Mutating an antibody Fv against an Fe-S metabolism associated domain-containing protein

The target is an Fe-S metabolism associated domain-containing protein from Verrucomicrobiota, or possibly one domain of it.

Target sequence: MPPALQELIDFFEHLPESERRDNLISMAETVDAHAPQPGQSYEVEEVRKDPECADTVGIFLQQDEGGRVRFAVTLGPRVQTLTRALAAILCRGLNGCTAAEILAISPDFIPRIVGAELVRLRSQTVYYVLQRMKQAAENAIVKA

Starting Fv, with heavy (HC) and light (LC) chains each numbered sequentially: VH: QVQLKESGPGLVAPSQSLSITCTVSGFSLTDYVINWVRQPPGKGLEWLGMISFNDYKAYNSALKSRLSISKDNSKSQVFLKMNSLHTDDTARYYCARVDDDNKDYWGQGTTLTVSS VL: DIQMTQSPASLSASVGETVTITCRASGNAYYALAWYQQKQGKSPQLLVYYADDLADGVPSRFSGSGSGTQYSLKINSLQPEDFGSYYCQHSVLLISTFGGGTKLEIK

Structure prediction before any mutation:
């Protein structure tokens, strides 16, 4: 498990439910800090609307010289709080991973962050951003 | 087919405790979330809390210290309990199944009067 | 918790008129906003979900709109059966909040 992602898991997993909700809302409010930078080139850029989300989601991936990935995201105005929170969490938690490391990460951590109830009630949604980011990582390998 | 029906004591004294039962039919409580809502006479709707199919509970923060929601899946019953009743807890109490697919199912509600 | 401020509290209108009811959230609701109708002595009924989607069987004279913190329900060509109370509702991460309500009366 990447260190930054493990830190986020450890933070959320032990929160009382009301504090977990408040922190997920706060995390969602930070997602705009992960917008693509103007003029920056990204090796993978995929912007689309899928049934799993209420609006458009753009996934942007760049790599440094050592193959370390940085994600950026764009989110349409109807994207819900849960998806915004997960986008922010994953941008932070996967920062500096290689594409191979991203592909190896099991999704089993997601219930430890959002809680098992949200996973059951929103099962199509809670894995969506991770699936999109893994797809981008796979595309980055193929292009290399 | 999908039905919810609330039943309760009708009249309760202040400082006592309340239990209202929501009996459901046409679906299993292991598959759906049940919400509780109340409405004082002549006033608006107030969300009280919910219980999920795996017993997760969330409550209105203003009332959380006095509320408890539980269920018995085998009896198709959900229970709303409230302690330390005040006269302003006088209201019609509803249970509802609120789905993600543009459909809600509400009981008729049951009236609670808190009076000495 | 997100607070919902609904206005007006009461409204008088004639059949055939167009009315608008508004709801303001204390934080961005991201279109997670529903509208309910409650007729006298009856349980609430869903009219609009996701800010602008009509529930099944709701007449097209009802429409929802809005974004951010501001949302509206519009009723075109008001009919006799439209009188009653209206409530907005926002839900986020399993917590729900209703607006204070609007009583719509025939003039």
């Amino acid at each position: 498990m990447p260190p930054a992602l493990q830190e986020l898991i450890d933070f959320f997993e032990h929160l009382p439910e009301s504090e977990r909700r408040d922190n997920l809302i706060s995390m969602a409010e930070t997602v705009d800090a992960h917008a693509p930078q103007p003029g920056q080139s990204y090796e993978v850029e995929e912007v689309r609307k899928d049934p799993e989300c209420a609006d458009t989601v753009g996934i942007f991936l760049q790599q440094d010289e050592g193959g370390r990935v940085r994600f950026a995201v764009t989110l349409g105005p109807r994207v819900q709080t849960l998806t915004r929170a997960l986008a922010a969490i994953l941008c932070r938690g996967l920062n500096g991973c290689t594409a191979a490391e991203i592909l190896a990460i099991s999704p089993d951590f997601i219930p430890r962050i959002v809680g098992a109830e949200l996973v059951r009630l929103r099962s199509q949604t809670v894995y969506y951003v991770l699936q999109r980011m893994k797809q981008a990582a796979e595309n980055a390998i193929v292009k290399a | 087919q999908v039905q919810l029906k609330e039943s309760g004591p009708g009249l309760v004294a202040p400082s006592q405790s309340l239990s209202i039962t929501c009996t459901v039919s046409g679906f299993s409580l292991t598959d759906y979330v049940i919400n509780w809502v109340r409405q004082p006479p002549g006033k608006g709707l107030e969300w009280l809390g919910m219980i999920s199919f795996n017993d997760y509970k969330a409550y209105n923060s203003a009332l959380k210290s006095r509320l408890s929601i539980s269920k018995d899946n085998s009896k198709s019953q959900v229970f709303l309990k409230m302690n330390s009743l005040h006269t302003d807890d006088t209201a019609r109490y509803y249970c509802a199944r609120v789905d993600d697919d543009n459909k809600d199912y509400w009981g008729q509600g049951t009236t609670l009067t808190v009076s000495s | 918790d997100i607070q919902m401020t609904q206005s007006p509290a009461s409204l008088s209108a004639s059949v055939g008129e167009t009315v608008t009811i508004t709801c303001r959230a204390s934080g961005n609701a991201y279109y997670a906003l529903a509208w309910y109708q409650q007729k006298q002595g009856k349980s609430p009924q869903l009219l609009v979900y996701y800010a602008d989607d009509l529930a099944d069987g709701v007449p097209s004279r009802f429409s929802g709109s809005g974004s951010g913190t501001q949302y509206s329900l519009k009723i075109n060509s008001l009919q006799p059966e439209d009188f009653g109370s209206y409530y907005c509702q926002h839900s986020v991460l399993l917590i729900s909040t209703f607006g204070g309500g609007t009583k719509l009366e025939i003039k």

Every structure and binding outcome here comes from computation, and nothing was measured.

Round 1. The starting Fv is the template, meaning the best design so far. What does LC L93A do to it?

Prediction: The mutant comes out far behind and is dropped. LC L93, in CDR-L3, lies against target R21, L24, I25, L82 and L118, a largely hydrophobic patch. With alanine, the model finds no reliable binding arrangement, which suggests that a methyl group is too small to anchor the loop there.

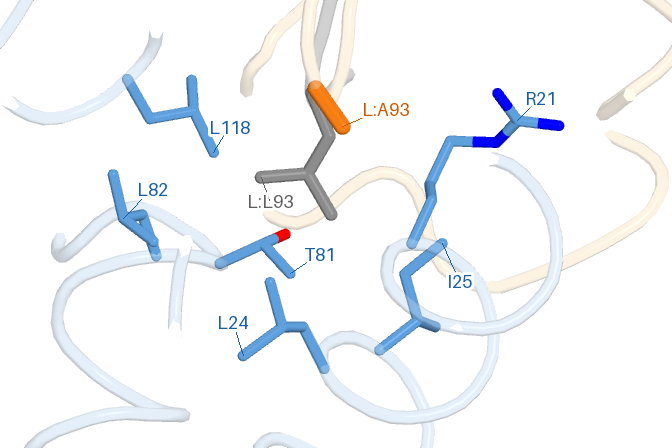
LC L93A by target R21, L24, I25, T81, L82 and L118, with the old side chain gray, the new one orange and target residues blue. The close-ups each come from a single predicted structure, whose polar contacts are dashed; the text goes by what most predictions agree on, which may be fewer bonds.

Round 2. How do HC F53Y and HC A58L, both in CDR-H2, fare together?

Prediction: The pair comes out ahead and enters the template. HC F53 rested on target R120 and L121, and the tyrosine keeps the L121 contact. HC A58 only grazed target R21, whereas the longer leucine lies against E17. A salt bridge between HC D100 and target R122 is lost. The added nonpolar reach may help, but this round cannot divide the credit between the mutations.

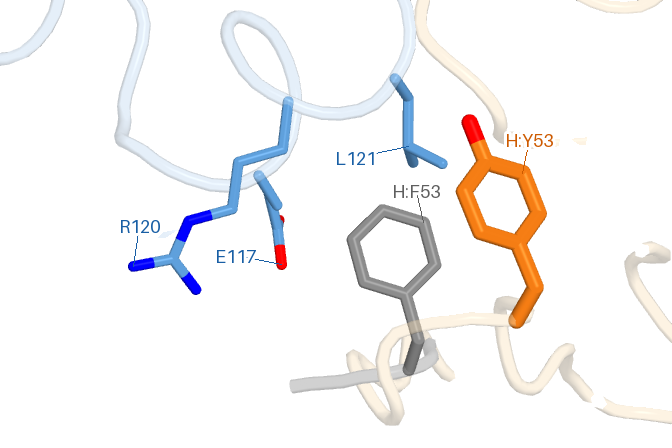
HC F53Y with target E117, R120 and L121.

Round 3. What follows from HC N54F?

Prediction: Predicted affinity rises sharply, and the mutation is kept. In the current template, HC N54 only brushes target R120 and L121. Phenylalanine settles against both, and against E117. Glutamate and arginine have nonpolar stems beneath their charged tips, so together with the leucine they plausibly offer a good bed for an aromatic ring.

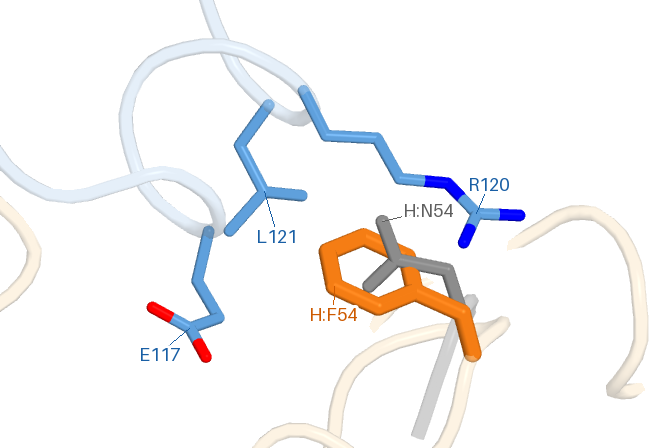
HC N54F with target E117, R120 and L121.

Round 4. What is the effect of LC G27R, in CDR-L1?

Prediction: By the model, this design is more likely to bind, and it becomes the template. Glycine made no lasting contact. Arginine lies along target I25 and E29 and forms a salt bridge with E29. Its length and positive charge appear to recruit an acidic residue that was out of reach.

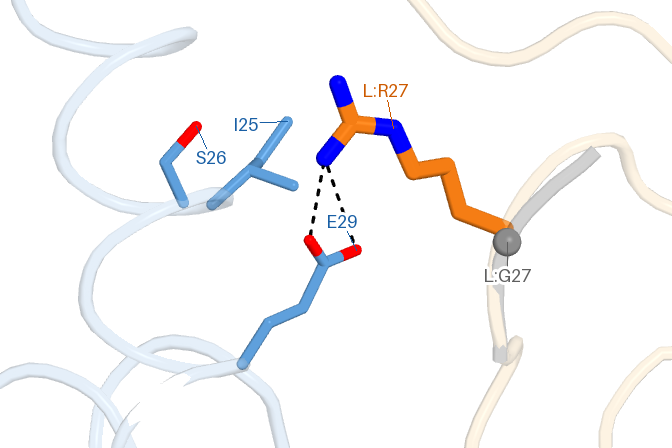
LC G27R with target I25, S26 and E29.

Round 5. What happens with HC F54K and HC Y56R together?

Prediction: Predicted affinity falls steeply, so neither is kept. Lysine holds none of the contacts that HC F54 made with target E117, R120 and L121. HC Y56 lay on target E117, but arginine sits against R120, bringing positive charges together. HC L58 also leaves target E17, and new light-chain contacts with target D22, I25 and S26 do not compensate. Lost packing and repulsion could both contribute.

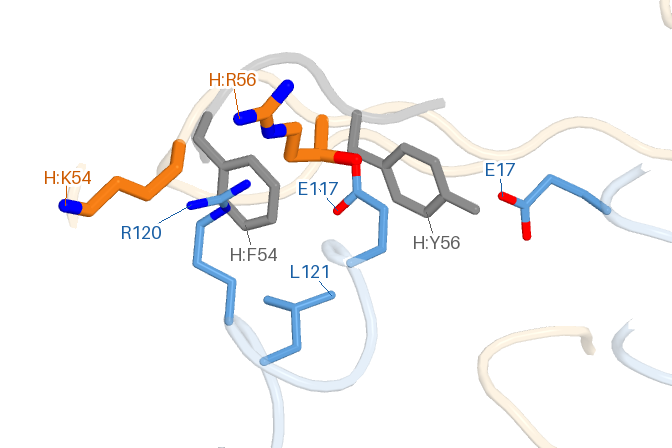
HC F54K and HC Y56R with target E17, E117, R120 and L121.

Round 6. Where does LC L93Y leave the design?

Prediction: It lands far behind in the prediction, and leucine stays. In this template, LC L93 touches target R21, L24, T81 and L82. Tyrosine keeps these, adds I25 and L118, and hydrogen bonds to the T81 backbone. The contacts alone do not explain the loss. Since alanine also fared badly, the patch may require a particular size and shape.

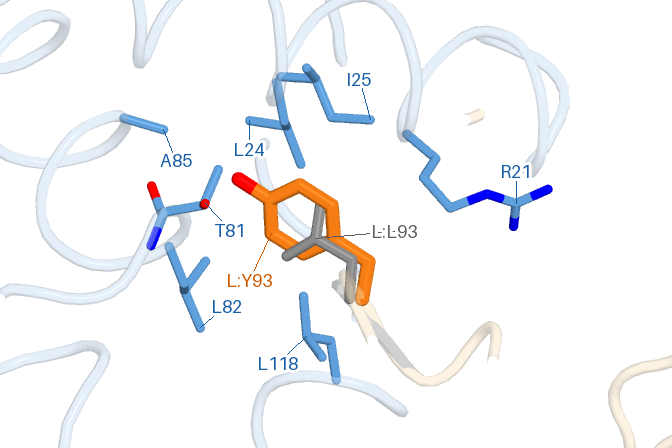
LC L93Y with target R21, L24, I25, T81, L82, A85 and L118.

Round 7. How does the combination of LC Y30L and LC L93M compare?

Prediction: The model finds it much less likely to bind, and it is set aside. LC Y30, in CDR-L1, lay against target R84 and made a backbone hydrogen bond with Q80. Leucine exchanges these for target A28 and T81. Methionine at LC 93 trades target T81 for L118. LC Y31 and LC Y50 also lose their contacts with target R78, while HC Y56 gains some elsewhere. Either mutation, or both, could be responsible.

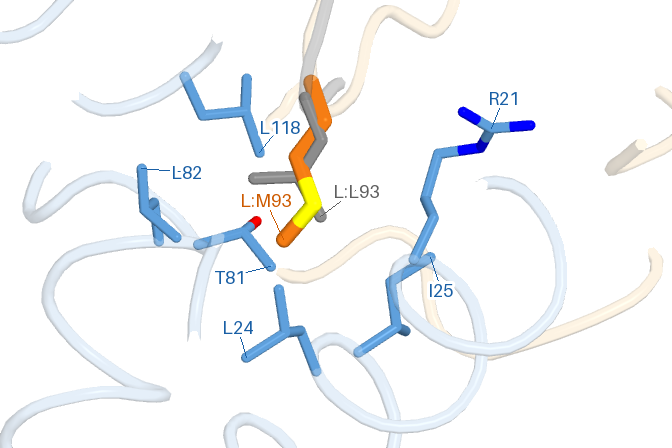
LC L93M with target R21, L24, I25, T81, L82 and L118.

Round 8. What does the model make of LC L94W?

Prediction: This mutant comes out behind, leaving the template unchanged. LC L94 meets target L118 and L121, a natural match of aliphatic side chains. Tryptophan keeps both and reaches R122. Meanwhile HC S52 leaves target L121 and HC L58 leaves E17, as HC Y56 takes up both. The bulky ring may be disturbing the fit of CDR-H2.

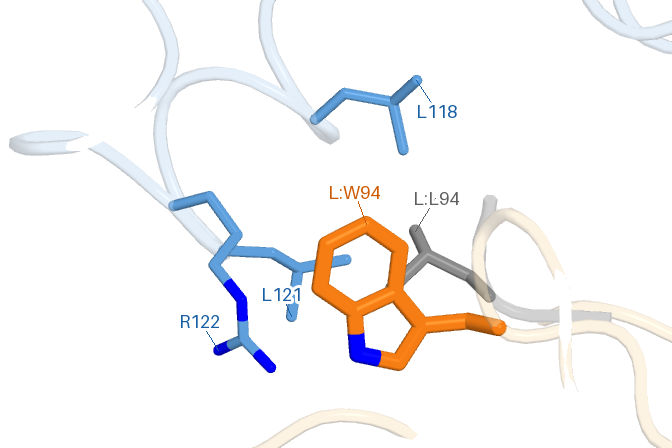
LC L94W with target L118, L121 and R122.

Round 9. How does HC L58G affect binding?

Prediction: Modelled affinity falls, and leucine is retained. HC L58 rests on target E17, while glycine makes no consistent contact. A new backbone hydrogen bond between LC D1 and target D22 does not make up the difference. The leucine seems to contribute, although glycine could also loosen the local backbone.

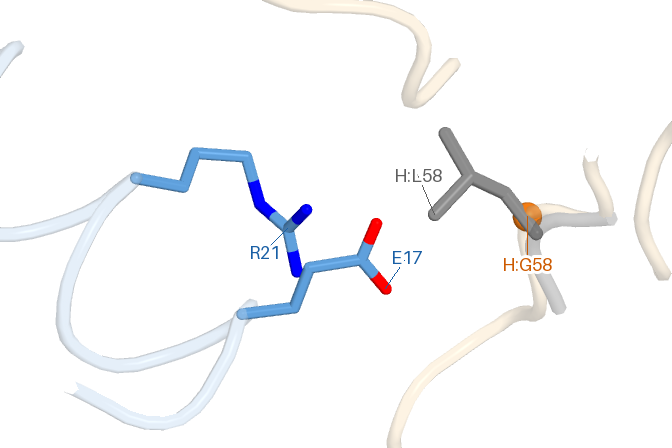
HC L58G with target E17 and R21.

Round 10. What comes of LC I95W?

Prediction: The two designs are about level in the prediction, so the template stands. Isoleucine and tryptophan both lie against target R21, suggesting room for either nonpolar shape. Elsewhere, HC Y56 replaces HC L58 on target E17, and HC Y53 loses a hydrogen bond that it makes in the template to the target R120 backbone.

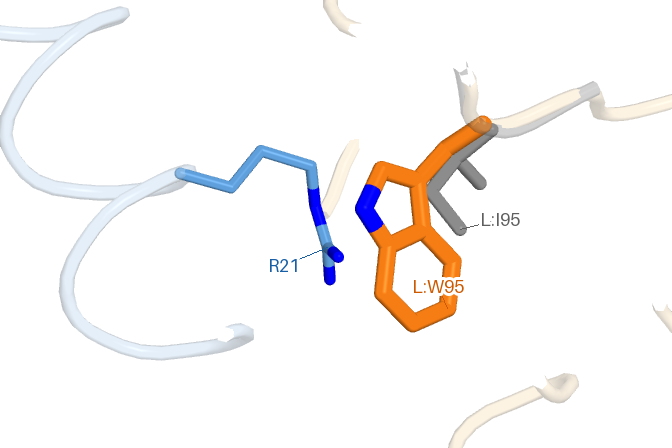
LC I95W with target R21.

Round 11. What is the result of HC Y56F?

Prediction: Predicted affinity holds roughly steady, and the mutation is not adopted. Phenylalanine keeps the tyrosine's contact with target E117 and adds L121, while HC Y53 again loses its bond to the target R120 backbone. The hydroxyl at HC 56 therefore looks dispensable.

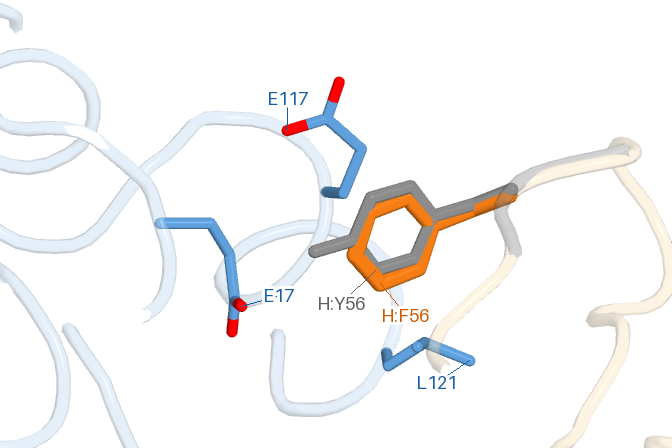
HC Y56F with target E17, E117 and L121.

Round 12. How does LC Y31W, in CDR-L1, perform?

Prediction: It is less likely to bind, by the model, and tyrosine stays. LC Y31 lies across P77 and R78 in a target loop. Tryptophan touches only R78. Aromatic rings often stack well on proline, and the larger ring may be unable to adopt the same position.

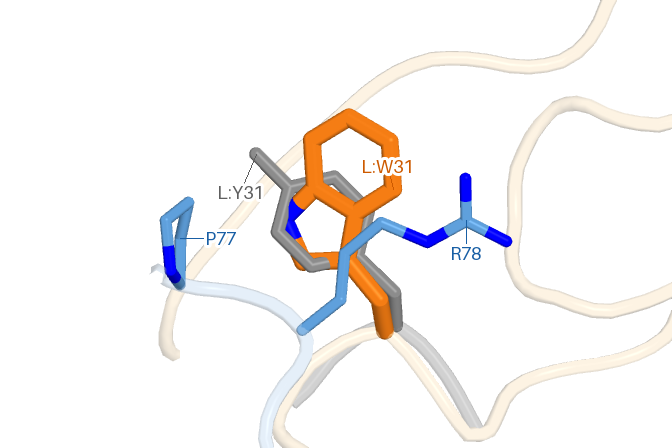
LC Y31W with target P77 and R78.

Round 13. What about LC Y31D at the same position?

Prediction: Predicted affinity falls a long way, and the template is unchanged. Aspartate contacts target R78 and forms a salt bridge with it, but gives up the tyrosine's contact with P77. LC D52 already pairs with that arginine in the template, so another carboxylate may add little while being costly to strip of water.

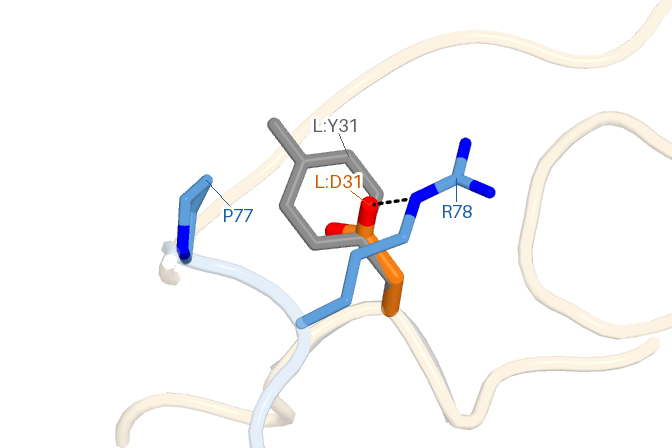
LC Y31D with target P77 and R78.

Round 14. What does HC L58F do?

Prediction: The template comes out ahead of this mutant and is kept. Phenylalanine retains the leucine's contact with target E17 and extends to E117 and L121, and HC K64 gains a salt bridge with target E17. These additions do not account for the decline. With glycine also behind, a medium-sized side chain seems to suit HC 58.

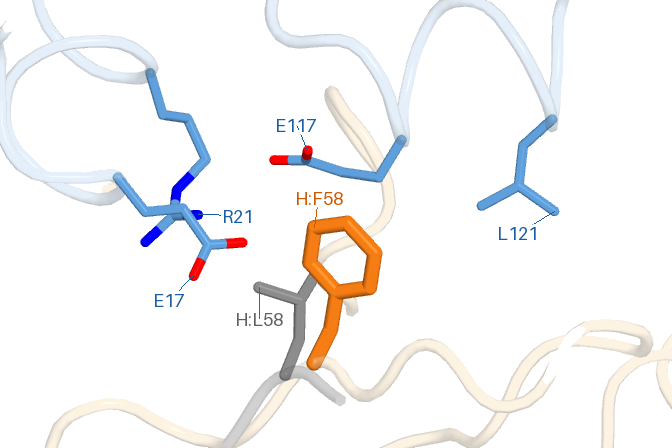
HC L58F with target E17, R21, E117 and L121.

Round 15. How does LC Y31N compare with the template?

Prediction: It falls behind in the prediction and is discarded. Asparagine touches target R78 but misses P77, and a new salt bridge from LC D53 to target R78 does not rescue it. Every replacement at LC 31 loses the proline contact, which points to that contact as part of tyrosine's advantage.

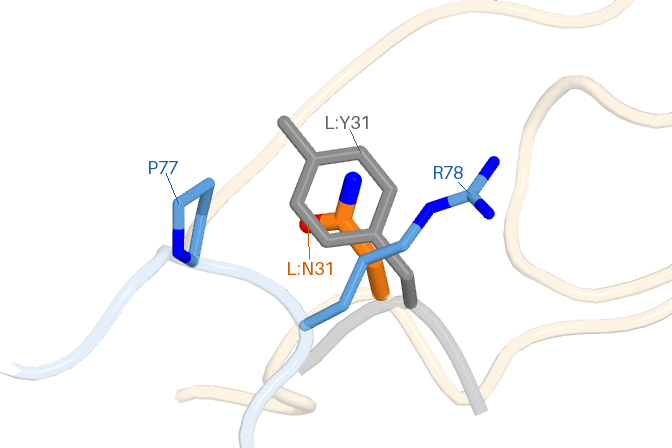
LC Y31N with target P77 and R78.

Round 16. What is the outcome of LC Y30V?

Prediction: Binding becomes far less likely in the model, so tyrosine remains. The short, branched valine has no persistent target contact, giving up both R84 and the backbone hydrogen bond with Q80. LC Y50 also loses its backbone hydrogen bond with target R78, hinting that the effect spreads along this target loop.

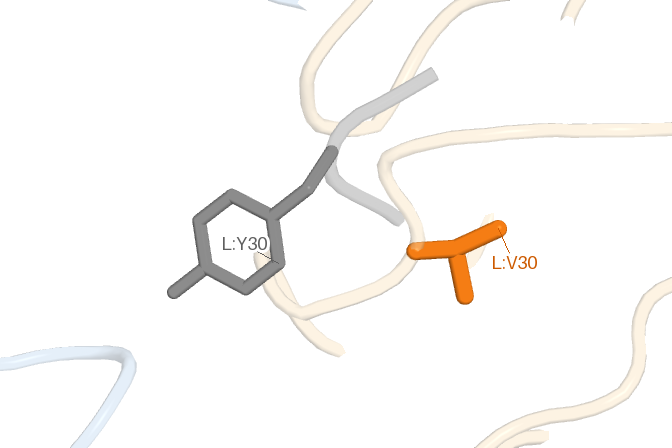
LC Y30V, with the old binder overlaid on the new pose and no target residue near enough to draw.

Round 17. And how does LC Y30M fare?

Prediction: Computed affinity again falls steeply, and the mutation is dropped. Methionine keeps target R84 and adds A28, E29 and T81, yet the hydrogen bond with Q80 disappears, as does the one between LC Y50 and target R78. All the designs altered at LC 30 lose both bonds, so tyrosine may position the light chain in a way that aliphatic side chains cannot.

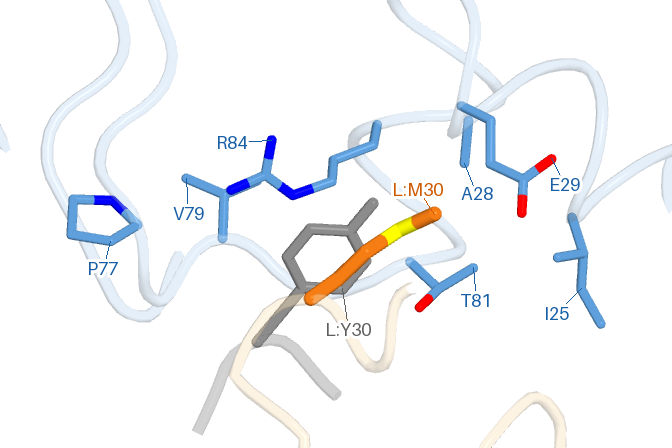
LC Y30M with target I25, A28, E29, P77, V79, T81 and R84.

The best design overall is the template from round 4, carrying HC F53Y, HC N54F, HC A58L and LC G27R. It comes out far ahead of the start in the prediction, with a confidently modelled interface.

Its sequence is: VH: QVQLKESGPGLVAPSQSLSITCTVSGFSLTDYVINWVRQPPGKGLEWLGMISYFDYKLYNSALKSRLSISKDNSKSQVFLKMNSLHTDDTARYYCARVDDDNKDYWGQGTTLTVSS VL: DIQMTQSPASLSASVGETVTITCRASRNAYYALAWYQQKQGKSPQLLVYYADDLADGVPSRFSGSGSGTQYSLKINSLQPEDFGSYYCQHSVLLISTFGGGTKLEIK

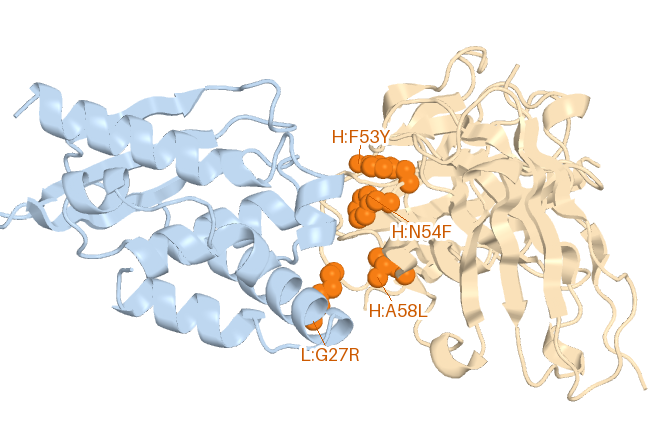
The whole final complex, with the target pale blue, the binder pale orange and side chains that differ from the start as orange spheres.

For this target, the predictions favor leucine at LC 93, against target R21, L24, T81 and L82, and at LC 94, against target L118 and L121. They favor tyrosine at LC 30, by target Q80 and R84, and at LC 31, across target P77 and R78. Arginine at LC 27 suits target E29, while LC 95 accepts isoleucine or tryptophan.

On the heavy chain, they favor phenylalanine at HC 54 over target E117, R120 and L121, with tyrosine or phenylalanine at HC 56 and leucine at HC 58 against target E17. HC Y53 belongs to this cluster, though its own contribution was never isolated.

The predictions argue against shrinking or enlarging LC L93 and HC L58, enlarging LC L94, replacing LC Y30 or LC Y31, and placing positive charges at both HC 54 and HC 56 near target R120. Extra contacts, even salt bridges, are not enough to raise predicted affinity when they come at the expense of a side chain that already fits.